Minibinder designs against an Rx N-terminal domain

The binder covers a mostly helical surface of an Rx N-terminal domain-containing protein from Maleae, where a patch of methionine, phenylalanine, cysteine, alanine and leucine lies among charged side chains. The structures here are models, and every effect on binding is computed from them rather than measured.

Target sequence: MDFRGLGRIERAFVPWLEEVCSSNPSLIDCMLKRTPMFVVCAFTALGRVLHFLKTTKVKDMTRDASDHLQLFWEEVEALRFDLAWLKPHVQTAFGMNKFIQRAGRLKRLREDVDVLEHELKMRRAAVAVTKVDLAVAKNNLGKAEQEFNGIDMDGELGYGTG

Starting binder, 65 residues: MDEIIREVRSNPKKREEAVKIAEENPDLLKFAFDNVRRRRRSGSSSYGGFFFNVLAEAVELAERQ

This is the structural model for those sequences.
């Protein structure tokens, strides 16, 4: 697809390139003295970074995706664009791989807590039942002990005389 | 896409232009060769070192002469 008369650029990249070149005229200006092949290659390289950032979700910043972005960025940094405006976004994207690993760990920790909270609830219920059973047993024991309290084993049987 | 790479392979004038760019930009050529090595390790043809691959390819073809 033609891009601003500078040459043919991959169609998927052109909308992103139009957006940033409108906001940053220096991107075009710095390429004015370059050969047409250099310009096409340079904007293709830039478009690839932009396309990556626009189409890659945080959840998809795997190690492999991060390695791809690193290569795209190294290529673009070797060119003479003024990219101070873009660099923080690229740096943030690199940080997402660590964030994804931390999010996975957080999810597992939350699951562990949920399991233990459920188990604790079950054990508390079991303790409550045992307490009732113990109270019943203590009551039964007390009644049995009372059966023996009124009897003097050393007492005389007697027959009642006067 | 690979259109420019195909042009470098099939068009001697485009190849000469790419070689000239590589000769005029030695830092860029260094990154190009490093990128080709990374691409071979990853196995991905859609890998983002597109510009680097154009330059490396052009130099390799010219060296076969």
């Amino acid at each position: 697809m033609d891009f601003r008369g500078l040459g043919r650029i991959e169609r998927a990249f052109v909308p992103w390139l139009e957006e940033v070149c409108s906001s940053n005229p220096s991107l075009i200006d710095c390429m004015l003295k370059r050969t047409p092949m250099f310009v096409v290659c340079a904007f293709t390289a830039l478009g690839r970074v932009l396309h990556f950032l626009k189409t890659t979700k945080v959840k998809d910043m795997t190690r492999d995706a991060s390695d791809h972005l690193q290569l795209f960025w190294e290529e673009v940094e070797a060119l003479r664009f003024d990219l101070a405006w873009l660099k923080p976004h690229v740096q943030t994207a690199f940080g997402m791989n660590k964030f994804i690993q931390r999010a996975g760990r957080l999810k597992r920790l939350r699951e562990d807590v949920d399991v233990l909270e459920h188990e604790l609830k079950m054990r508390r219920a079991a303790v409550a039942v045992t307490k009732v059973d113990l109270a019943v047993a203590k009551n039964n024991l007390g009644k049995a002990e009372q059966e023996f309290n009124g009897i003097d084993m050393d007492g005389e049987l007697g027959y009642g005389t006067g | 896409m690979d259109e420019i790479i195909r042009e470098v392979r099939s068009n001697p004038k485009k190849r000469e232009e790419a070689v000239k760019i590589a000769e005029e930009n030695p830092d860029l050529l260094k990154f190009a060769f490093d990128n080709v090595r990374r691409r071979r390790r990853s196995g991905s043809s859609s890998y983002g070192g597109f510009f680097f691959n154009v330059l490396a390819e052009a130099v390799e073809l010219a060296e076969r002469q």

At the start, the binder's first two helices meet the target around Met37, Phe38 and Cys41, while its third runs past target Glu74, Ala78 and Leu79. A loop then leads into the fourth helix, which begins with binder Phe51 and Phe52 against target Glu75. Each design changes the binder of the running best, initially this sequence.

Design 1. Tyrosine in place of Phe50 gives about as good a predicted binder. The original loop ring rests on target Arg48, whereas tyrosine only grazes Arg48 and Glu75. The added hydroxyl seems tolerated without finding a useful partner, and the start remains the running best.

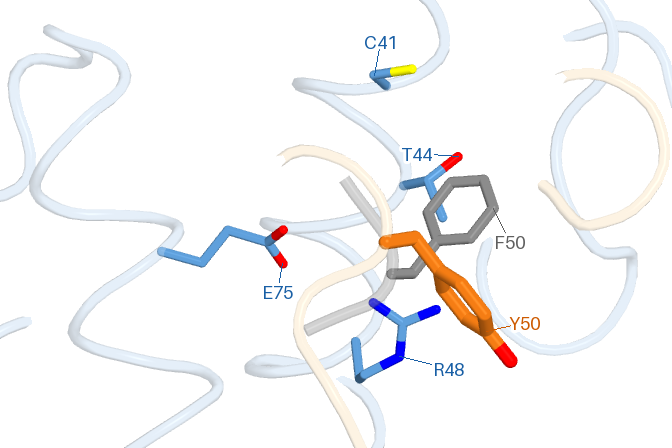
Tyrosine in place of Phe50 near target Arg48 and Glu75, with the old side chain gray, the new one orange and target residues blue. These views use one predicted model apiece and draw its polar contacts as dashes; the description keeps to bonds found in a majority of the models.

Design 2. With serine in place of Ala18, glutamate in place of Phe50 and glycine in place of Phe52, the design is a poorer predicted binder. The original residues touch target Met37, Arg48 and Glu75, respectively, but the variant cannot be placed reliably on the target. Losing two rings and putting flexible glycine in a helix could both hurt, though the effects cannot be separated.

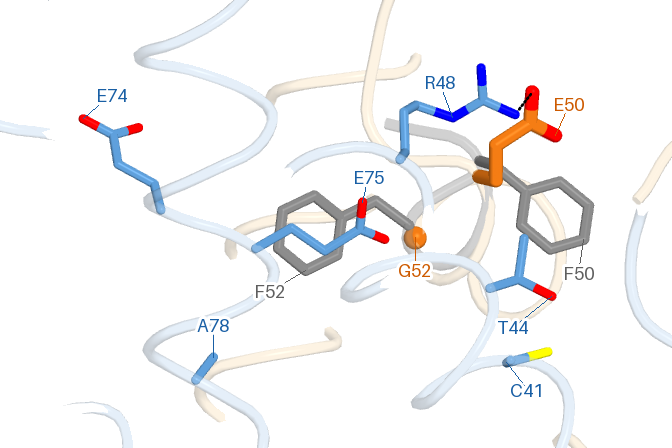
Glutamate in place of Phe50 and glycine in place of Phe52, with target Arg48, Glu75 and Ala78.

Design 3. Isoleucine in place of Leu28 makes a comparable predicted binder and is not kept. This third-helix side chain leaves target Ala78 and Leu79 for Phe38, while binder Asp27 gains a salt bridge to target Arg80. One set of contacts appears to make up for the other.

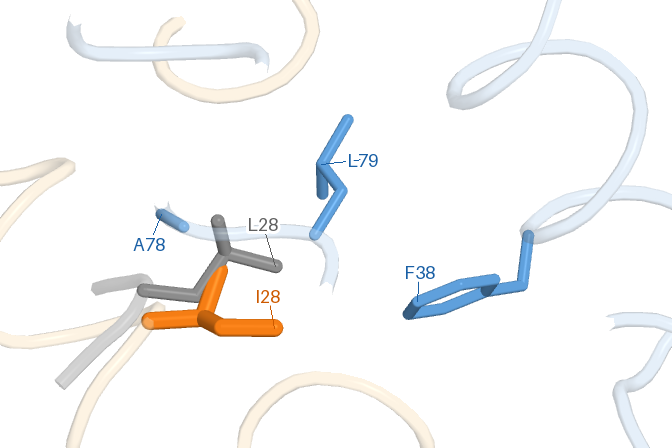
Isoleucine in place of Leu28, with target Phe38, Ala78 and Leu79.

Design 4. Methionine in place of both Ser42 and Phe51 yields a poorer predicted binder. Ser42, in the third helix, has no lasting contact, but Phe51 nestles among target Phe38, Cys41, Ala42, Glu75 and Leu79. The variant has no dependable bound arrangement. Loss of the ring is the likelier cause, though it is not tested alone.

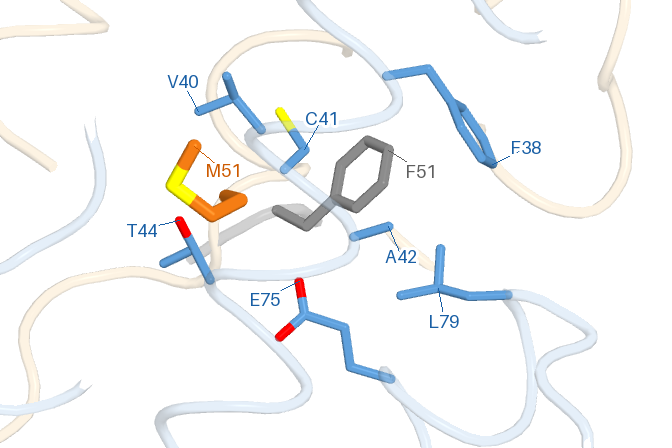
Methionine in place of Phe51, with target Phe38, Cys41, Ala42 and Leu79.

Design 5. This design has proline in place of Ile4, asparagine in place of Arg38 and histidine in place of Phe50, and is a poorer predicted binder. Beforehand, Ile4 touches target Val40 and Cys41, Arg38 pairs with target Glu74, and Phe50 lies on target Arg48. The new complex is too uncertain to read. Proline may disturb the first helix, and neutral asparagine cannot preserve the salt bridge.

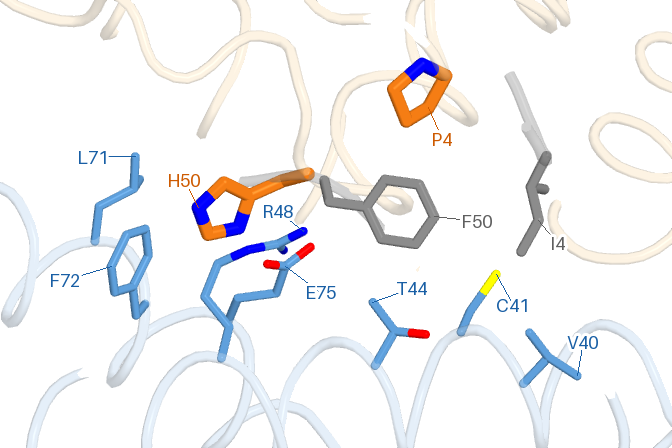
Histidine in place of Phe50 and proline in place of Ile4, with target Val40, Cys41 and Arg48.

Design 6. Phenylalanine in place of Ser44 and aspartate in place of Tyr47 produce a better predicted binder. In the loop, Tyr47 gives up its contact with target His68 and Leu71, and aspartate finds no regular partner. Phe44, unlike serine, covers those residues and target Asp67, while binder Arg39 also reaches Leu71. Either change could be responsible, and both pass into the running best.

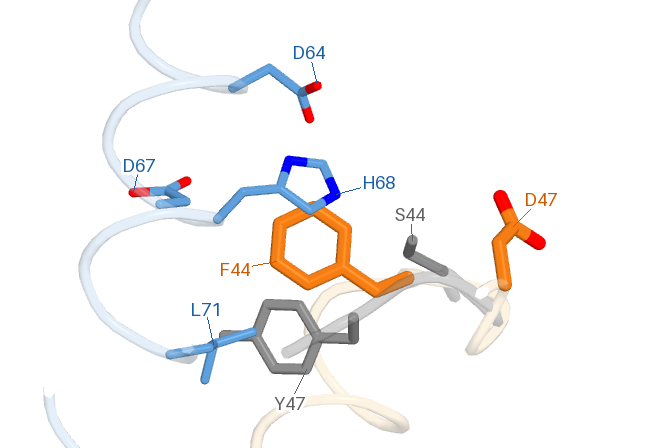
Aspartate in place of Tyr47 and phenylalanine in place of Ser44 near target Asp67, His68 and Leu71, with the old binder overlaid on the new pose.

Design 7. Combining methionine in place of Ile4, alanine in place of Phe31 and glutamine in place of Asn35 gives a far better predicted binder. Met4 keeps target Cys41 and trades Val40 for Met37, while Ala31 retains little of the ring's contact with target Ala78. In the third helix, Asn35 hardly reaches target Leu71 and Glu74, but Gln35 lies against Leu71 and hydrogen bonds to its backbone and to Glu74. Glutamine's extra methylene plausibly supplies the reach, although no change can take sole credit. All three carry forward.

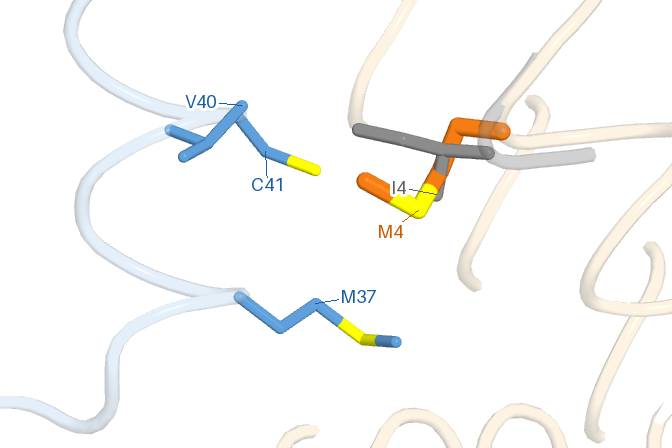
Methionine in place of Ile4, with target Met37, Val40 and Cys41.

Design 8. With tryptophan in place of Ala18, histidine in place of Arg38 and leucine in place of Phe51, the result is a far poorer predicted binder. Trp18 adds target Cys41 to its Met37 contact, but His38 loses the salt bridge to target Glu74. Leu51 keeps the backbone hydrogen bond to target Glu75, yet its side chain meets only Cys41 and Leu79. Binder Lys14 also leaves target Met37. An underfilled hydrophobic patch and a missing charge pair probably outweigh what tryptophan adds.

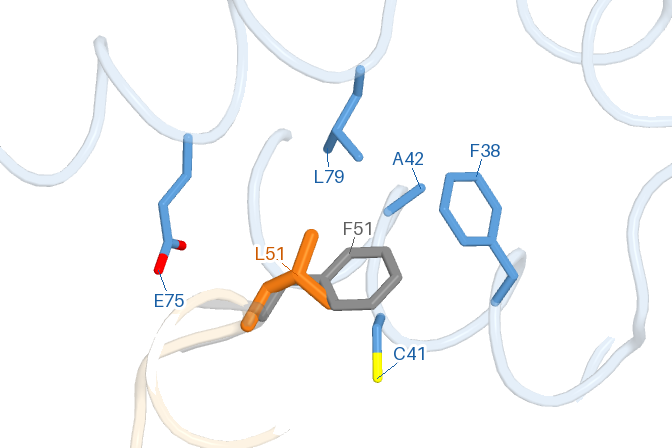
Leucine in place of Phe51, with target Phe38, Cys41, Ala42 and Leu79.

Design 9. Histidine in place of Gly49 makes a poorer predicted binder. The loop glycine only brushes target Leu71 and Glu75, whereas histidine presses on both and hydrogen bonds to Glu74. However, the binder shifts, gaining contacts at target Arg34 and Phe38 while its Met4 leaves target Cys41 and its Lys14 and Glu17 leave target Met37. Local gains apparently come at the expense of the overall fit.

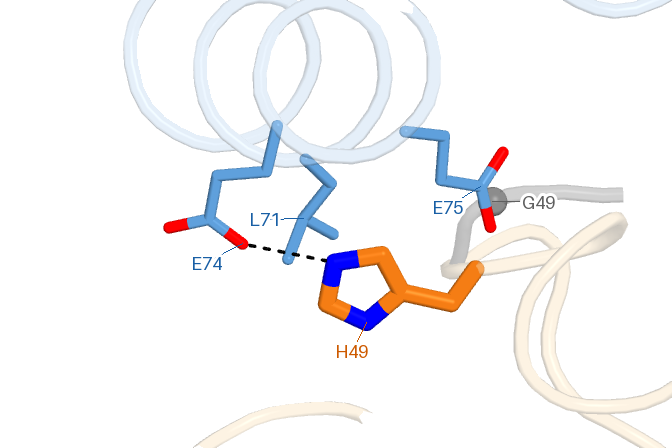
Histidine in place of Gly49, with target Leu71, Glu74 and Glu75.

Design 10. Alanine in place of Arg38, together with serine in place of Gly49, gives a poorer predicted binder. Serine touches target Leu71 and hydrogen bonds to Glu75, but alanine forfeits the salt bridge to target Glu74, and the binder sits differently. The lost charge, the loss of glycine's backbone freedom, or both may be responsible.

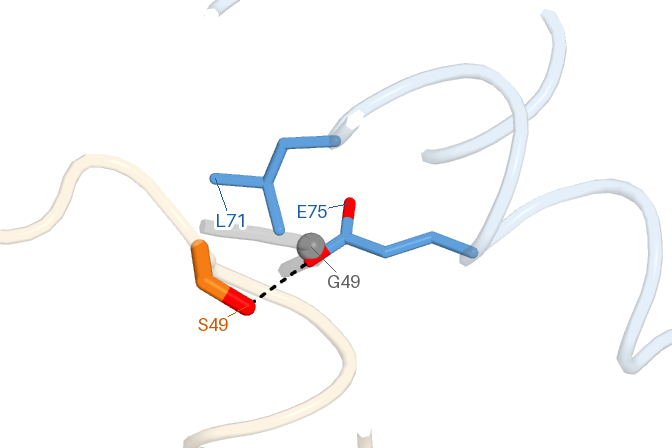
Serine in place of Gly49, with target Leu71 and Glu75.

Design 11. The changes are valine in place of Met1, phenylalanine in place of Lys14 and asparagine in place of Gln35, and the design is a much poorer predicted binder. Val1 loses target Thr44 and just skims Arg48. Phe14 still meets target Met37, though binder Glu17 no longer rests there. Asn35 keeps the hydrogen bond to target Glu74 but loses hold of Leu71. This supports the idea that length matters at position 35, without isolating it.

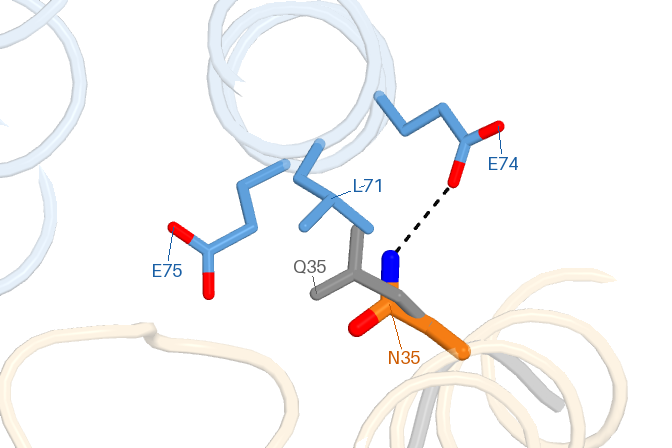
Asparagine in place of Gln35, with target Leu71, Glu74 and Glu75.

Design 12. Serine in place of Phe44 leaves a roughly equal predicted binder, so the running best stands. Contacts with target Asp67, His68 and Leu71 disappear, as does binder Phe51's packing against target Glu75, while binder Met1 picks up target Phe13 and Arg48. The ring at position 44 seems dispensable here. The gain in design 6 may therefore owe something to Asp47, though the surrounding sequence now differs.

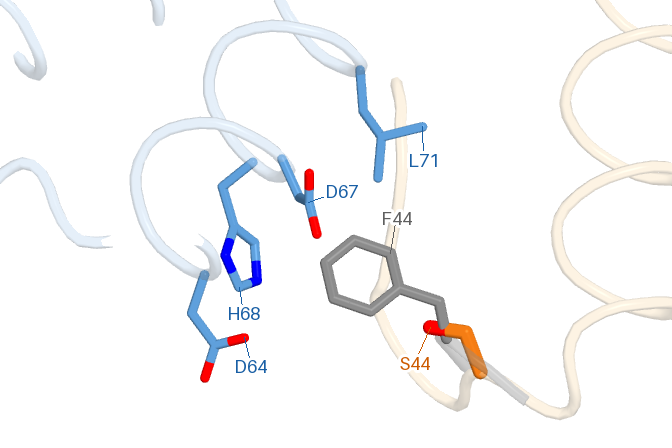
Serine in place of Phe44, with target Asp67, His68 and Leu71.

Design 13. Carrying asparagine in place of Phe50 and tyrosine in place of Phe52, this design is a poorer predicted binder. In the running best, Phe50 lies on target Cys41 and Thr44, and Phe52 on target Glu74, Glu75 and Ala78. Both replacements touch Glu75 but lose the backbone hydrogen bonds to it, along with the other packing. A new hydrogen bond from Tyr52 to the backbone of target Glu74 seems insufficient compensation.

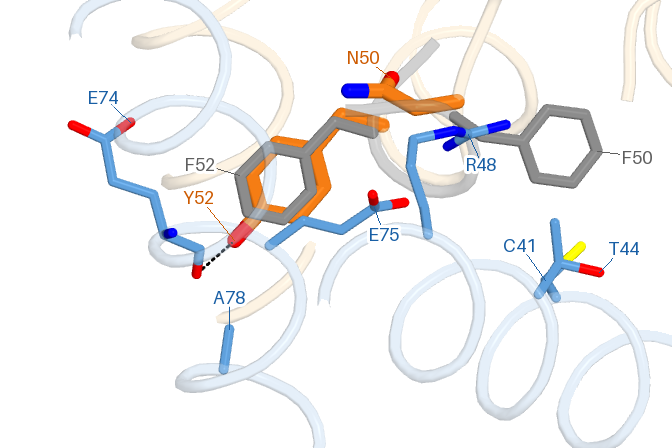
Tyrosine in place of Phe52 and asparagine in place of Phe50, with target Cys41, Thr44, Glu74 and Glu75.

Design 14. Lysine in place of Phe44 makes a better predicted binder and enters the running best. The ring's contacts with target Asp67, His68 and Leu71 give way to a salt bridge with Asp67. Since serine and phenylalanine fare alike, this acidic edge appears to reward complementary charge more than bulk.

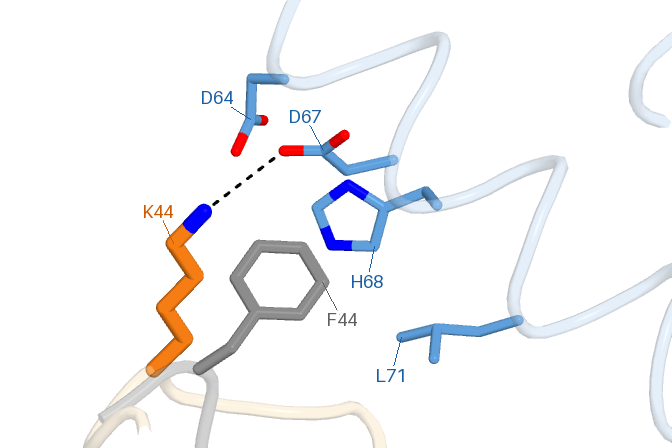
Lysine in place of Phe44, with target Asp64, Asp67, His68 and Leu71.

Design 15. Leucine in place of Val19 and methionine in place of Phe51 result in a far poorer predicted binder. Neither residue at position 19, in the second helix, holds a target contact. Met51 no longer lies against target Ala42 or Glu75, though its backbone hydrogen bond survives, and binder Met1 and Met4 come away from target Cys41. A flexible chain probably fills this site less well than a flat ring, but an indirect effect of Leu19 remains possible.

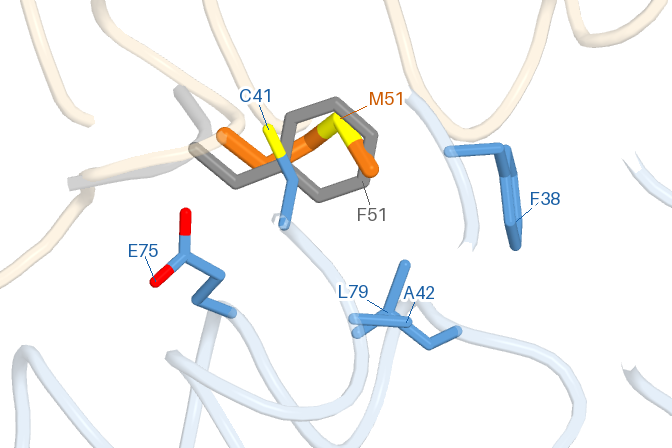
Methionine in place of Phe51, with target Phe38, Cys41, Ala42, Glu75 and Leu79.

Design 16. With proline in place of Met1, methionine in place of Phe51 and arginine in place of Glu63, the design is a much poorer predicted binder. Pro1 keeps target Thr44 but not Cys41, and Met51 loses target Phe38 and Ala42. Position 63, in the fourth helix, stays out of contact. Thinner coverage of the hydrophobic patch is again a plausible cause.

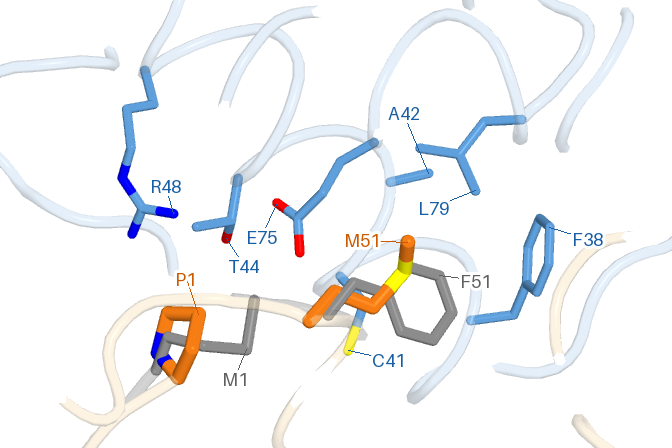
Methionine in place of Phe51 and proline in place of Met1, with target Phe38, Cys41, Ala42 and Thr44.

The overall best is design 14, a far better predicted binder than the start, with a confidently modeled interface. It carries Met4, Ala31, Gln35, Lys44 and Asp47.

Final sequence: MDEMIREVRSNPKKREEAVKIAEENPDLLKAAFDQVRRRRRSGKSSDGGFFFNVLAEAVELAERQ

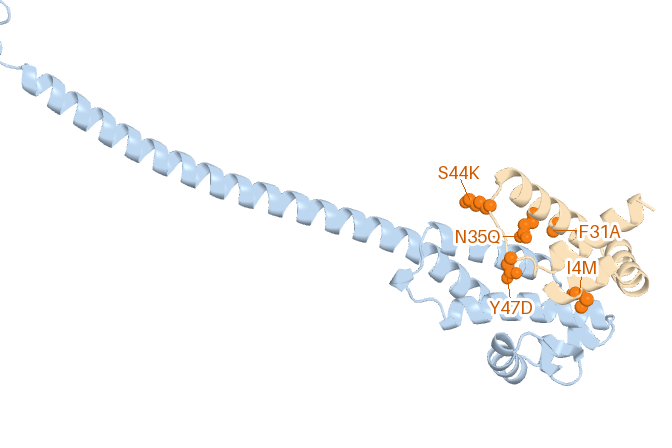
The whole final complex, with the target pale blue, the binder pale orange and side chains that differ from the start as orange spheres.

The predictions favor phenylalanine at binder position 51, set among target Phe38, Cys41, Ala42 and Leu79, with aromatic neighbors at 50 and 52 and backbone hydrogen bonds to target Glu75. Binder Met1, Met4, Ala18, Ile21 and Leu28 extend the nonpolar cover. Along the acidic side, they favor long polar or positive side chains: binder Gln35 reaching target Leu71 and Glu74, Arg38 paired with target Glu74, and Lys44 paired with target Asp67. Of these, only lysine's benefit is shown by a single change. The predictions argue against bulk at binder Gly49 and, from combined changes only, against leucine or methionine at 51, strongly polar residues at 50, a shorter side chain at 35 and loss of the positive charge at 38.